# Fitting a minibinder to a lancelet fatty acid-binding protein

The surface this binder covers spans helices, strands and connecting loops on a fatty acid-binding protein 9-like protein from the lancelet Branchiostoma. It mixes oily and aromatic side chains with small polar groups and charges.

Target sequence: MSIADHNGTWKQISAENFLPLLDVIGVSDEVRGRFKANDAALVTSVAVEGDTVTWTTGTQTGITISKNTYNWGQEFEEASLDGKRRMTVHTYEGGSKILTVIPNFDGQGTPMNMTREVVDGKKVVIISFKGITANLIYEKV

Starting minibinder, 68 residues: MSEIEKGFTEEERRRVRRRLYDKYGPAKVMALLEGGIPASEDPDEAFERFLDDLLDEELRIILARRQQ

Predicted complex (target, then binder):
């Protein structure tokens, strides 16, 4: 198992507690409503050079949605859902497992934690914030 | 790509773009939660650029169907 296991085209097959999570994050009703209809398959492309990671999300035809470059274990600033800048750390945990911590997600000291892992041909994304834990499962298509 | 756009009115392009906006909104949310974007970027502007590129692709598909 390796970080390269994240490469592929993924379609969401379950999103347990994700709408409650979005609620406590404070996303708009419009954004939350769109997740009920989400059936787009997304392509993940991960490139690793030493500790430097480039994580790209795009369509099956190669149109890029987002691209970010960072170093494992090093705190850096990135943009988030509401356009605010937050300090974030992505840590490689071995195998295909990535731990993400945003220590001060809400500006009031409340952290958000996320893990991403490929297990048995499925991508599992677990997100926790304010006591809500969402479990997102994707299958490779 | 701009050659494909010549085959559509502005109104047609706006309608297709709105449909893509609605379809890919969840992808924006997931991209920001999972991988993030650089602090130097505005997430709404990045998504608008993505939709512009996706619109070109979608219009090409529509045009091809009209010519069959």
């Amino acid at each position: 198992m390796s970080i390269a296991d994240h490469n592929g085209t993924w379609k969401q097959i379950s999103a347990e507690n994700f709408l409650p999570l979005l609620d406590v994050i404070g996303v708009s009703d419009e954004v939350r409503g769109r997740f009920k209809a989400n059936d787009a398959a997304l392509v993940t492309s991960v490139a690793v050079e030493g500790d430097t990671v480039t994580w790209t999300t795009g369509t099956q035809t190669g149109i890029t949605i987002s691209k970010n470059t960072y170093n494992w274990g090093q705190e850096f600033e990135e943009a988030s859902l509401d356009g605010k800048r937050r300090m974030t750390v992505h840590t490689y945990e071995g195998g295909s497992k990535i731990l993400t911590v945003i220590p001060n997600f809400d500006g009031q000291g409340t952290p958000m934690n996320m893990t991403r892992e490929v297990v048995d041909g499925k991508k599992v994304v677990i997100i926790s914030f304010k006591g809500i834990t969402a479990n997102l499962i994707y299958e490779k298509v | 790509m701009s050659e494909i756009e010549k085959g559509f009115t502005e109104e047609e392009r706006r309608r297709v773009r709105r449909r893509l906006y609605d379809k890919y909104g969840p992808a924006k949310v997931m991209a920001l939660l999972e991988g993030g974007i650089p602090a130097s970027e505005d997430p709404d502007e990045a998504f608008e650029r993505f939709l512009d590129d996706l619109l070109d692709e979608e219009l090409r598909i529509i045009l091809a169907r009209r010519q069959q």

All structures and binding outcomes here come from computation, and none has been measured. Each trial makes a swap in the binder and compares it with the baseline, meaning the best design so far.

## Trial 1: p.Phe50Leu

Phe50, in the binder's third helix, rests against target Thr59, Ile63, Thr64 and Ile65. How does leucine here affect affinity?

Prediction: Affinity falls sharply. The variant has no reliable modelled placement on the target. Leucine is still hydrophobic, but probably cannot cover this patch as the broad ring does.

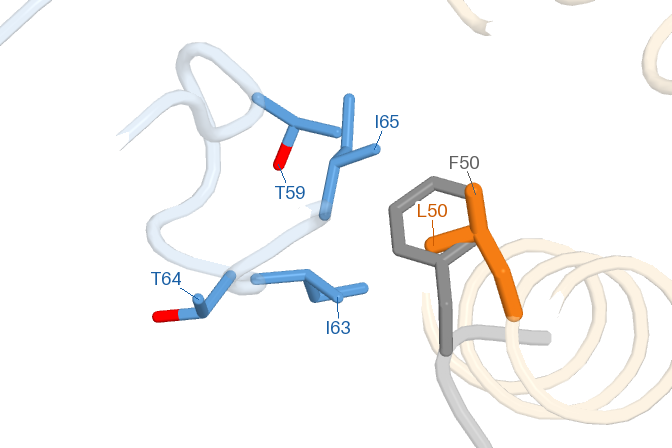
The p.Phe50Leu site, with the old side chain in gray, the new one in orange, and target Thr59, Ile63, Thr64 and Ile65 in blue. Here and below, any dashes link polar atoms that lie close in one sampled model; only those that persist from model to model count as bonds in the text.

## Trial 2: p.Phe50Met

Methionine now replaces the same ring beside target Thr59 and Ile63 through Ile65. Does this variant lose affinity?

Prediction: Yes, much of it. Again, no dependable complex emerges. With both a branched and a flexible chain falling short, the ring's size and flatness seem to matter.

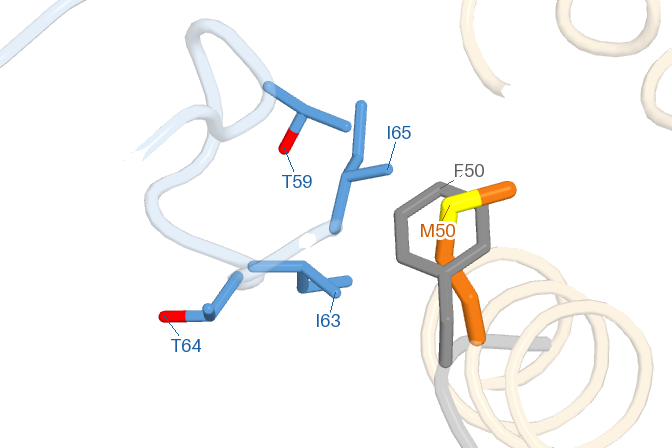
The p.Phe50Met site with target Thr59, Ile63, Thr64 and Ile65.

## Trial 3: p.Leu33Val

Leu33, in the binder's second helix, touches target Phe18 and Met112. Would valine bind better or worse?

Prediction: Worse than the baseline. Valine meets target Leu81 and Met114 instead, and the salt bridge from binder Asp22 to target Arg34 disappears. The shorter side chain may not reach the original partners.

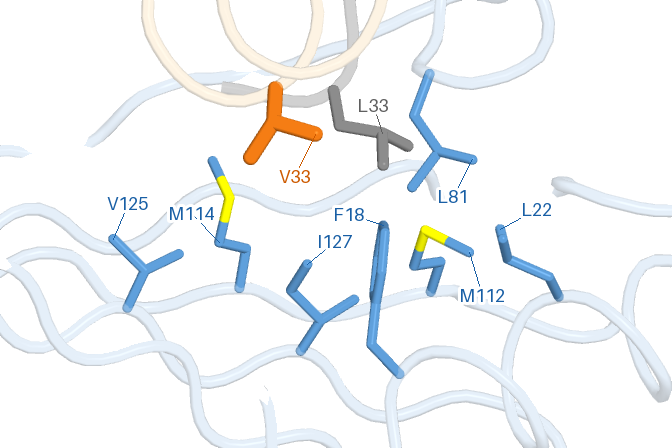
The p.Leu33Val site with target Phe18, Leu81, Met112 and Met114.

## Trial 4: p.Glu41Arg

Glu41, in the binder loop between the second and third helices, only grazes target Ala79. What does reversing its charge do to affinity?

Prediction: Affinity drops steeply, and the binding position becomes uncertain. The old contact does not explain this, though repulsion from nearby target Arg85 could.

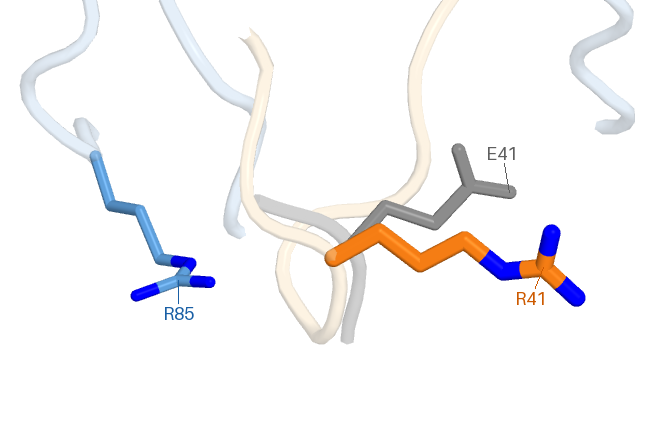
The p.Glu41Arg site with target Arg85.

## Trial 5: p.Ile37Asp

Binder loop residue Ile37 lies against target Ser66 and Ala79, sharing a backbone hydrogen bond with the latter. Does aspartate cost affinity?

Prediction: Yes, a great deal. No convincing docked arrangement remains. Aspartate has the same backbone groups, so the likelier problem is putting a charge where a nonpolar side chain was sheltered.

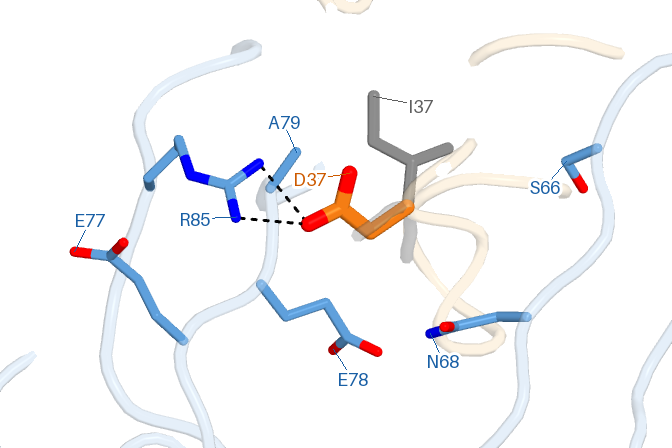
The p.Ile37Asp site with target Ser66, Glu77, Glu78 and Ala79.

## Trial 6: p.Leu33Ile

Binder Leu33, against target Phe18 and Met112, becomes its isomer isoleucine. Would binding be stronger or weaker?

Prediction: Weaker. Isoleucine keeps target Phe18 but trades Met112 for Ile127. Like valine, it branches next to the backbone, which may suit both the helix and this pocket less well than leucine's shape.

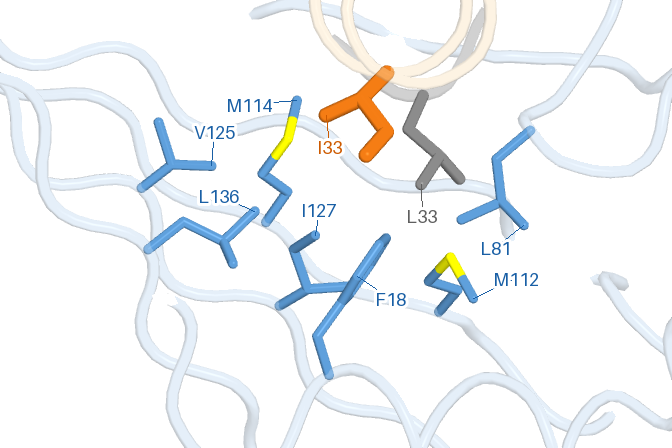
The p.Leu33Ile site with target Phe18, Met112 and Ile127.

## Trial 7: p.Pro43Asn

Pro43, early in the binder's third helix, sits against target Gly83. How does affinity respond to asparagine?

Prediction: It decreases greatly. Asparagine only brushes target Ser80 and Gly83. Proline's ring may provide both a close fit and a rigid exit from the binder loop.

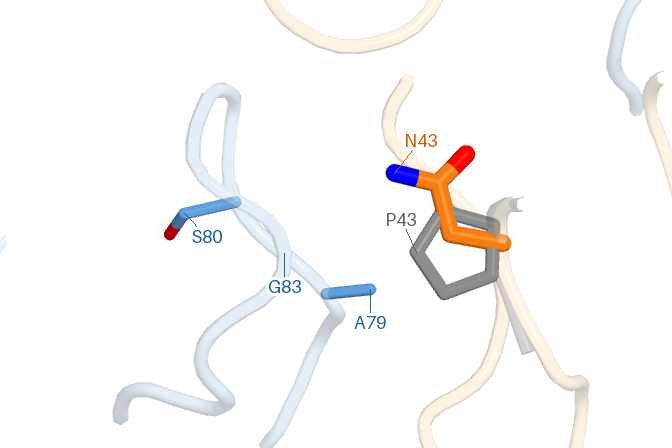
The p.Pro43Asn site with target Ala79, Ser80 and Gly83.

## Trial 8: p.Tyr21Gln

Tyr21, in the binder's second helix, leans on target Arg34. Is affinity lost with glutamine?

Prediction: No, it is about the same. Glutamine hardly reaches that arginine, suggesting the ring's contact contributes little. The baseline keeps tyrosine.

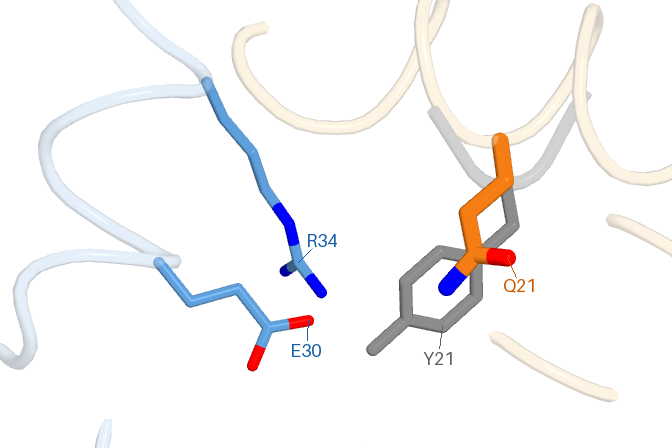
The p.Tyr21Gln site with target Glu30 and Arg34.

## Trial 9: p.Gly35Ile

Gly35 ends the binder's second helix, and its backbone hydrogen-bonds to target Asn68. Would isoleucine bind better or worse?

Prediction: Far worse, with no trustworthy placement. There may be no room for a bulky side chain, or the turn may need backbone angles that glycine adopts more easily.

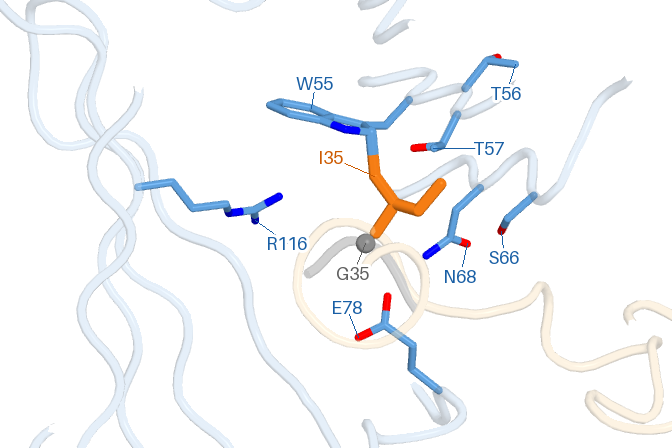
The p.Gly35Ile site with target Trp55, Ser66, Asn68 and Arg116.

## Trial 10: p.Glu34Ala

Glu34, in the binder's second helix, forms a salt bridge with target Lys123. It also lies against target Arg116 and hydrogen-bonds to it through the backbone. What is the effect of trimming it to alanine?

Prediction: Affinity falls a long way, leaving no well-defined complex. The glutamate probably anchors the helix by balancing these positive charges, which a methyl group cannot do.

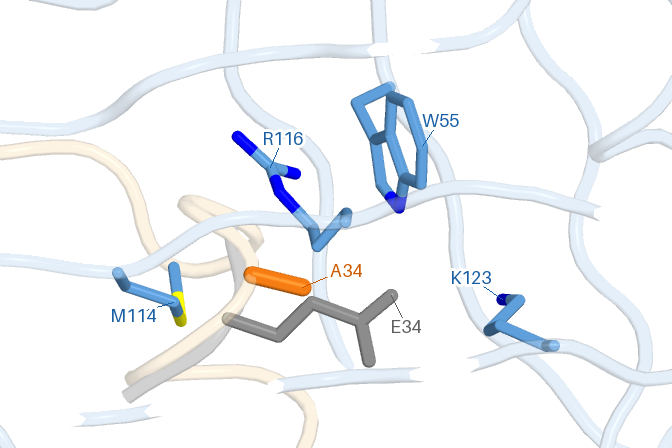
The p.Glu34Ala site with target Arg116 and Lys123.

## Trial 11: p.Ala27Gln

Ala27, in the binder's second helix, touches target Leu42. Does the glutamine variant lose affinity?

Prediction: No, affinity is preserved. Glutamine keeps that contact and adds hydrogen bonds to target Asn38 and the backbone of target Ala40. These may merely replace bonds to water, and the swap is not carried forward.

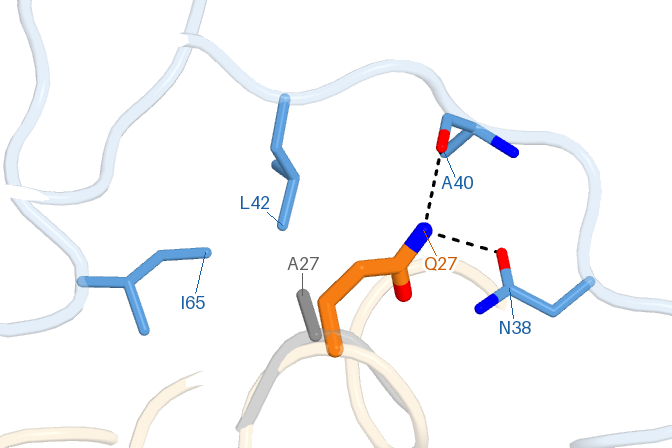
The p.Ala27Gln site with target Asn38, Ala40 and Leu42.

## Trial 12: p.Asp22Trp

Asp22, in the binder's second helix, makes a salt bridge with target Arg34. Would tryptophan strengthen or weaken binding?

Prediction: Neither, so aspartate stays. The new ring rests against the same arginine. Either this packing compensates for the salt bridge or neither interaction matters much.

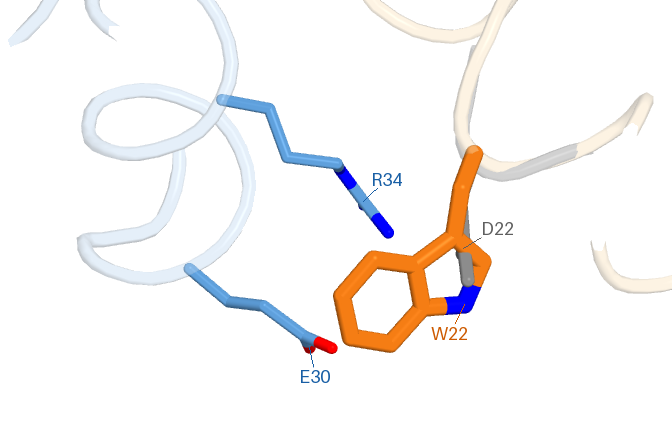
The p.Asp22Trp site with target Glu30 and Arg34.

## Trial 13: p.Pro43Leu

Binder Pro43, against target Gly83, now becomes leucine. What happens to affinity?

Prediction: It drops sharply. Leucine scarcely meets that glycine, and the binder's second helix loses contacts with target Arg34, Leu81 and Leu136. Polar and oily replacements both fare badly, pointing to proline's geometry as the useful feature.

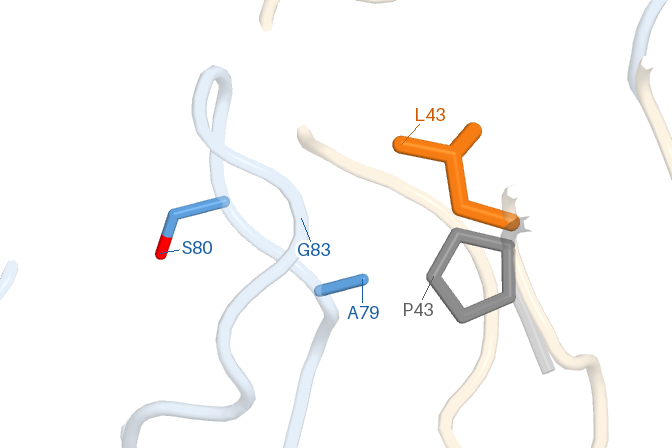
The p.Pro43Leu site with target Ala79, Ser80 and Gly83.

## Trial 14: p.Ala31Pro

Ala31, within the binder's second helix, lightly touches target Ile65 and Ser66. Does proline reduce affinity?

Prediction: Yes, severely. The binder shifts, proline finds no consistent partner, and binder Ala27, Val29 and Met30 lose contacts. Proline lacks the backbone hydrogen needed for helical bonding, so it probably distorts this stretch.

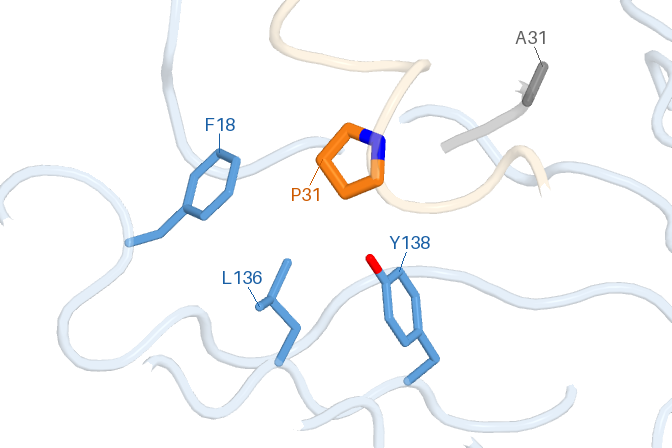
The p.Ala31Pro site, with the old binder overlaid on the new pose, beside target Phe18, Leu136 and Tyr138.

## Trial 15: p.Pro26Phe

Pro26, in the binder's second helix, contacts target Phe35 and Asn38. Would phenylalanine bind better or worse?

Prediction: Better, and this variant becomes the baseline. The ring keeps both partners and also reaches target Phe18. It likely fills space among aromatic side chains, burying more hydrophobic surface.

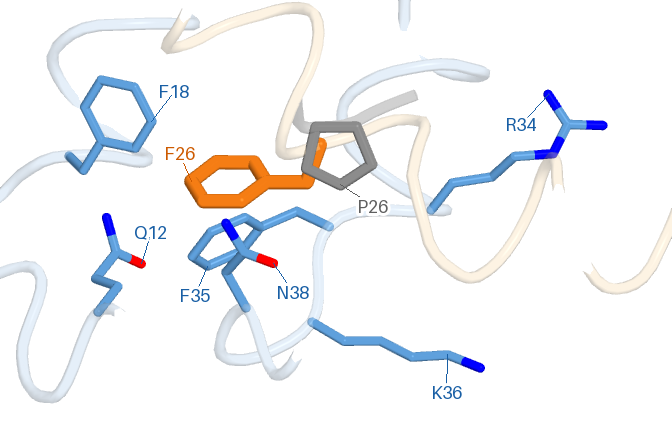
The p.Pro26Phe site with target Phe18, Phe35 and Asn38.

## Trial 16: p.Lys23Gln

In the new baseline, Lys23 on the binder's second helix rests against target Ala40. How does glutamine change affinity?

Prediction: Affinity increases, and the swap joins p.Pro26Phe in the baseline. Glutamine itself only skims target Ala41. Binder Tyr24, Val29 and Met30 gain contacts with target Ala41, Val27 and Leu42 respectively, while other contacts lapse, including binder Phe26 with target Asn38. The benefit may come from this repacking or from removing a charge; the contacts do not settle which.

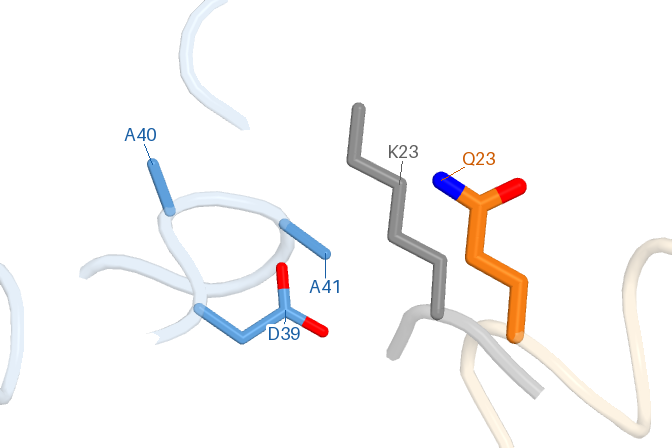
The p.Lys23Gln site with target Asp39, Ala40 and Ala41.

## Trial 17: p.Phe47Trp

Phe47, in the binder's third helix, lies against target Ile65. Does the tryptophan variant lose affinity?

Prediction: No, affinity holds about level. The larger ring makes only glancing contact with that isoleucine, so close packing here seems dispensable. The baseline is unchanged.

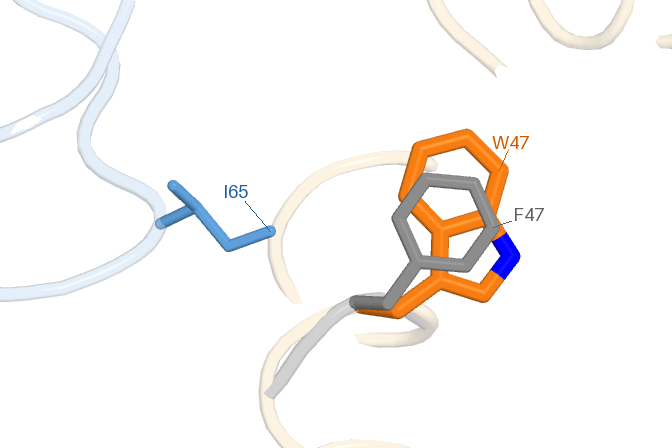
The p.Phe47Trp site with target Ile65.

## Trial 18: p.Ala31Lys

Binder Ala31 now nestles against target Thr57 and Ile65. Would lysine bind better or worse?

Prediction: Much worse. Lysine hydrogen-bonds to target Thr57, but the binder moves, and its Phe26 loses contact with target Leu22. A long, positive side chain probably fits poorly in this confined spot near target Lys123.

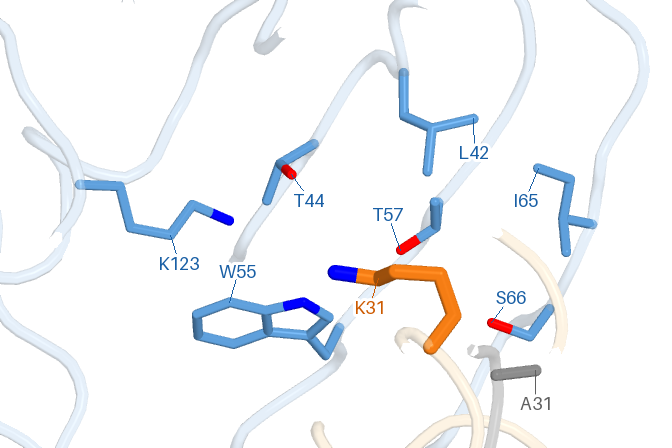
The p.Ala31Lys site with target Thr57, Ile65 and Lys123.

## Trial 19: p.Glu57Gln

Glu57, in the binder's third helix, hydrogen-bonds to target Thr61 and touches target Ile63. What does neutral glutamine do to affinity?

Prediction: Nothing discernible. Both interactions survive, suggesting that neither needs the charge. The baseline keeps glutamate.

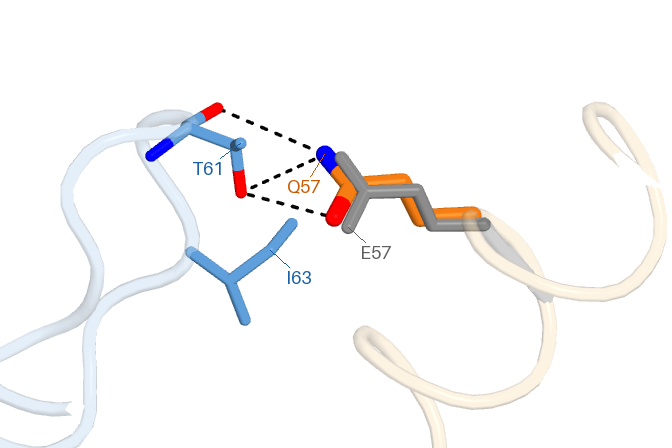
The p.Glu57Gln site with target Thr61 and Ile63.

## The resulting design

The best design comes from trial 16 and carries p.Pro26Phe and p.Lys23Gln. It is predicted to bind far better than the starting design, with a confidently modelled interface.

Final sequence: MSEIEKGFTEEERRRVRRRLYDQYGFAKVMALLEGGIPASEDPDEAFERFLDDLLDEELRIILARRQQ

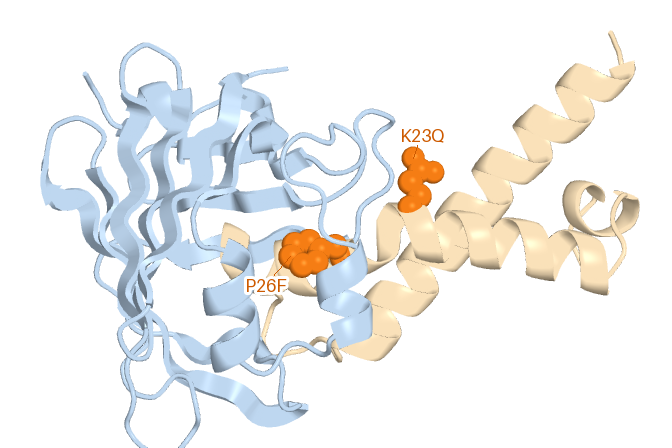
The whole final complex, with the target in pale blue, the binder in pale orange, and the p.Lys23Gln and p.Pro26Phe side chains as orange spheres.

## What this target wants from a binder

The predictions favor hydrophobic side chains of particular shapes. Binder Phe26 fits among target Phe18, Leu22, Val31 and Phe35, binder Leu33 meets target Phe18 and Met112, and binder Phe50 covers the patch around target Ile63 and Ile65. They also favor an acidic anchor, binder Glu34, paired with target Arg116 and Lys123.

Around these anchors, the modelled binder does best with small residues at Ala31 and Gly35, nonpolar Ile37, rigid Pro43, and glutamine over lysine at position 23. Binder positions 21, 22, 27, 47 and 57 each tolerate the one alternative tried, without a predicted gain.

The swaps to avoid, by the same predictions, are leucine or methionine at binder position 50, valine or isoleucine at 33, alanine at 34, and proline or lysine at 31. So are added bulk at 35, aspartate at 37, arginine at 41, and either tested replacement for proline at 43.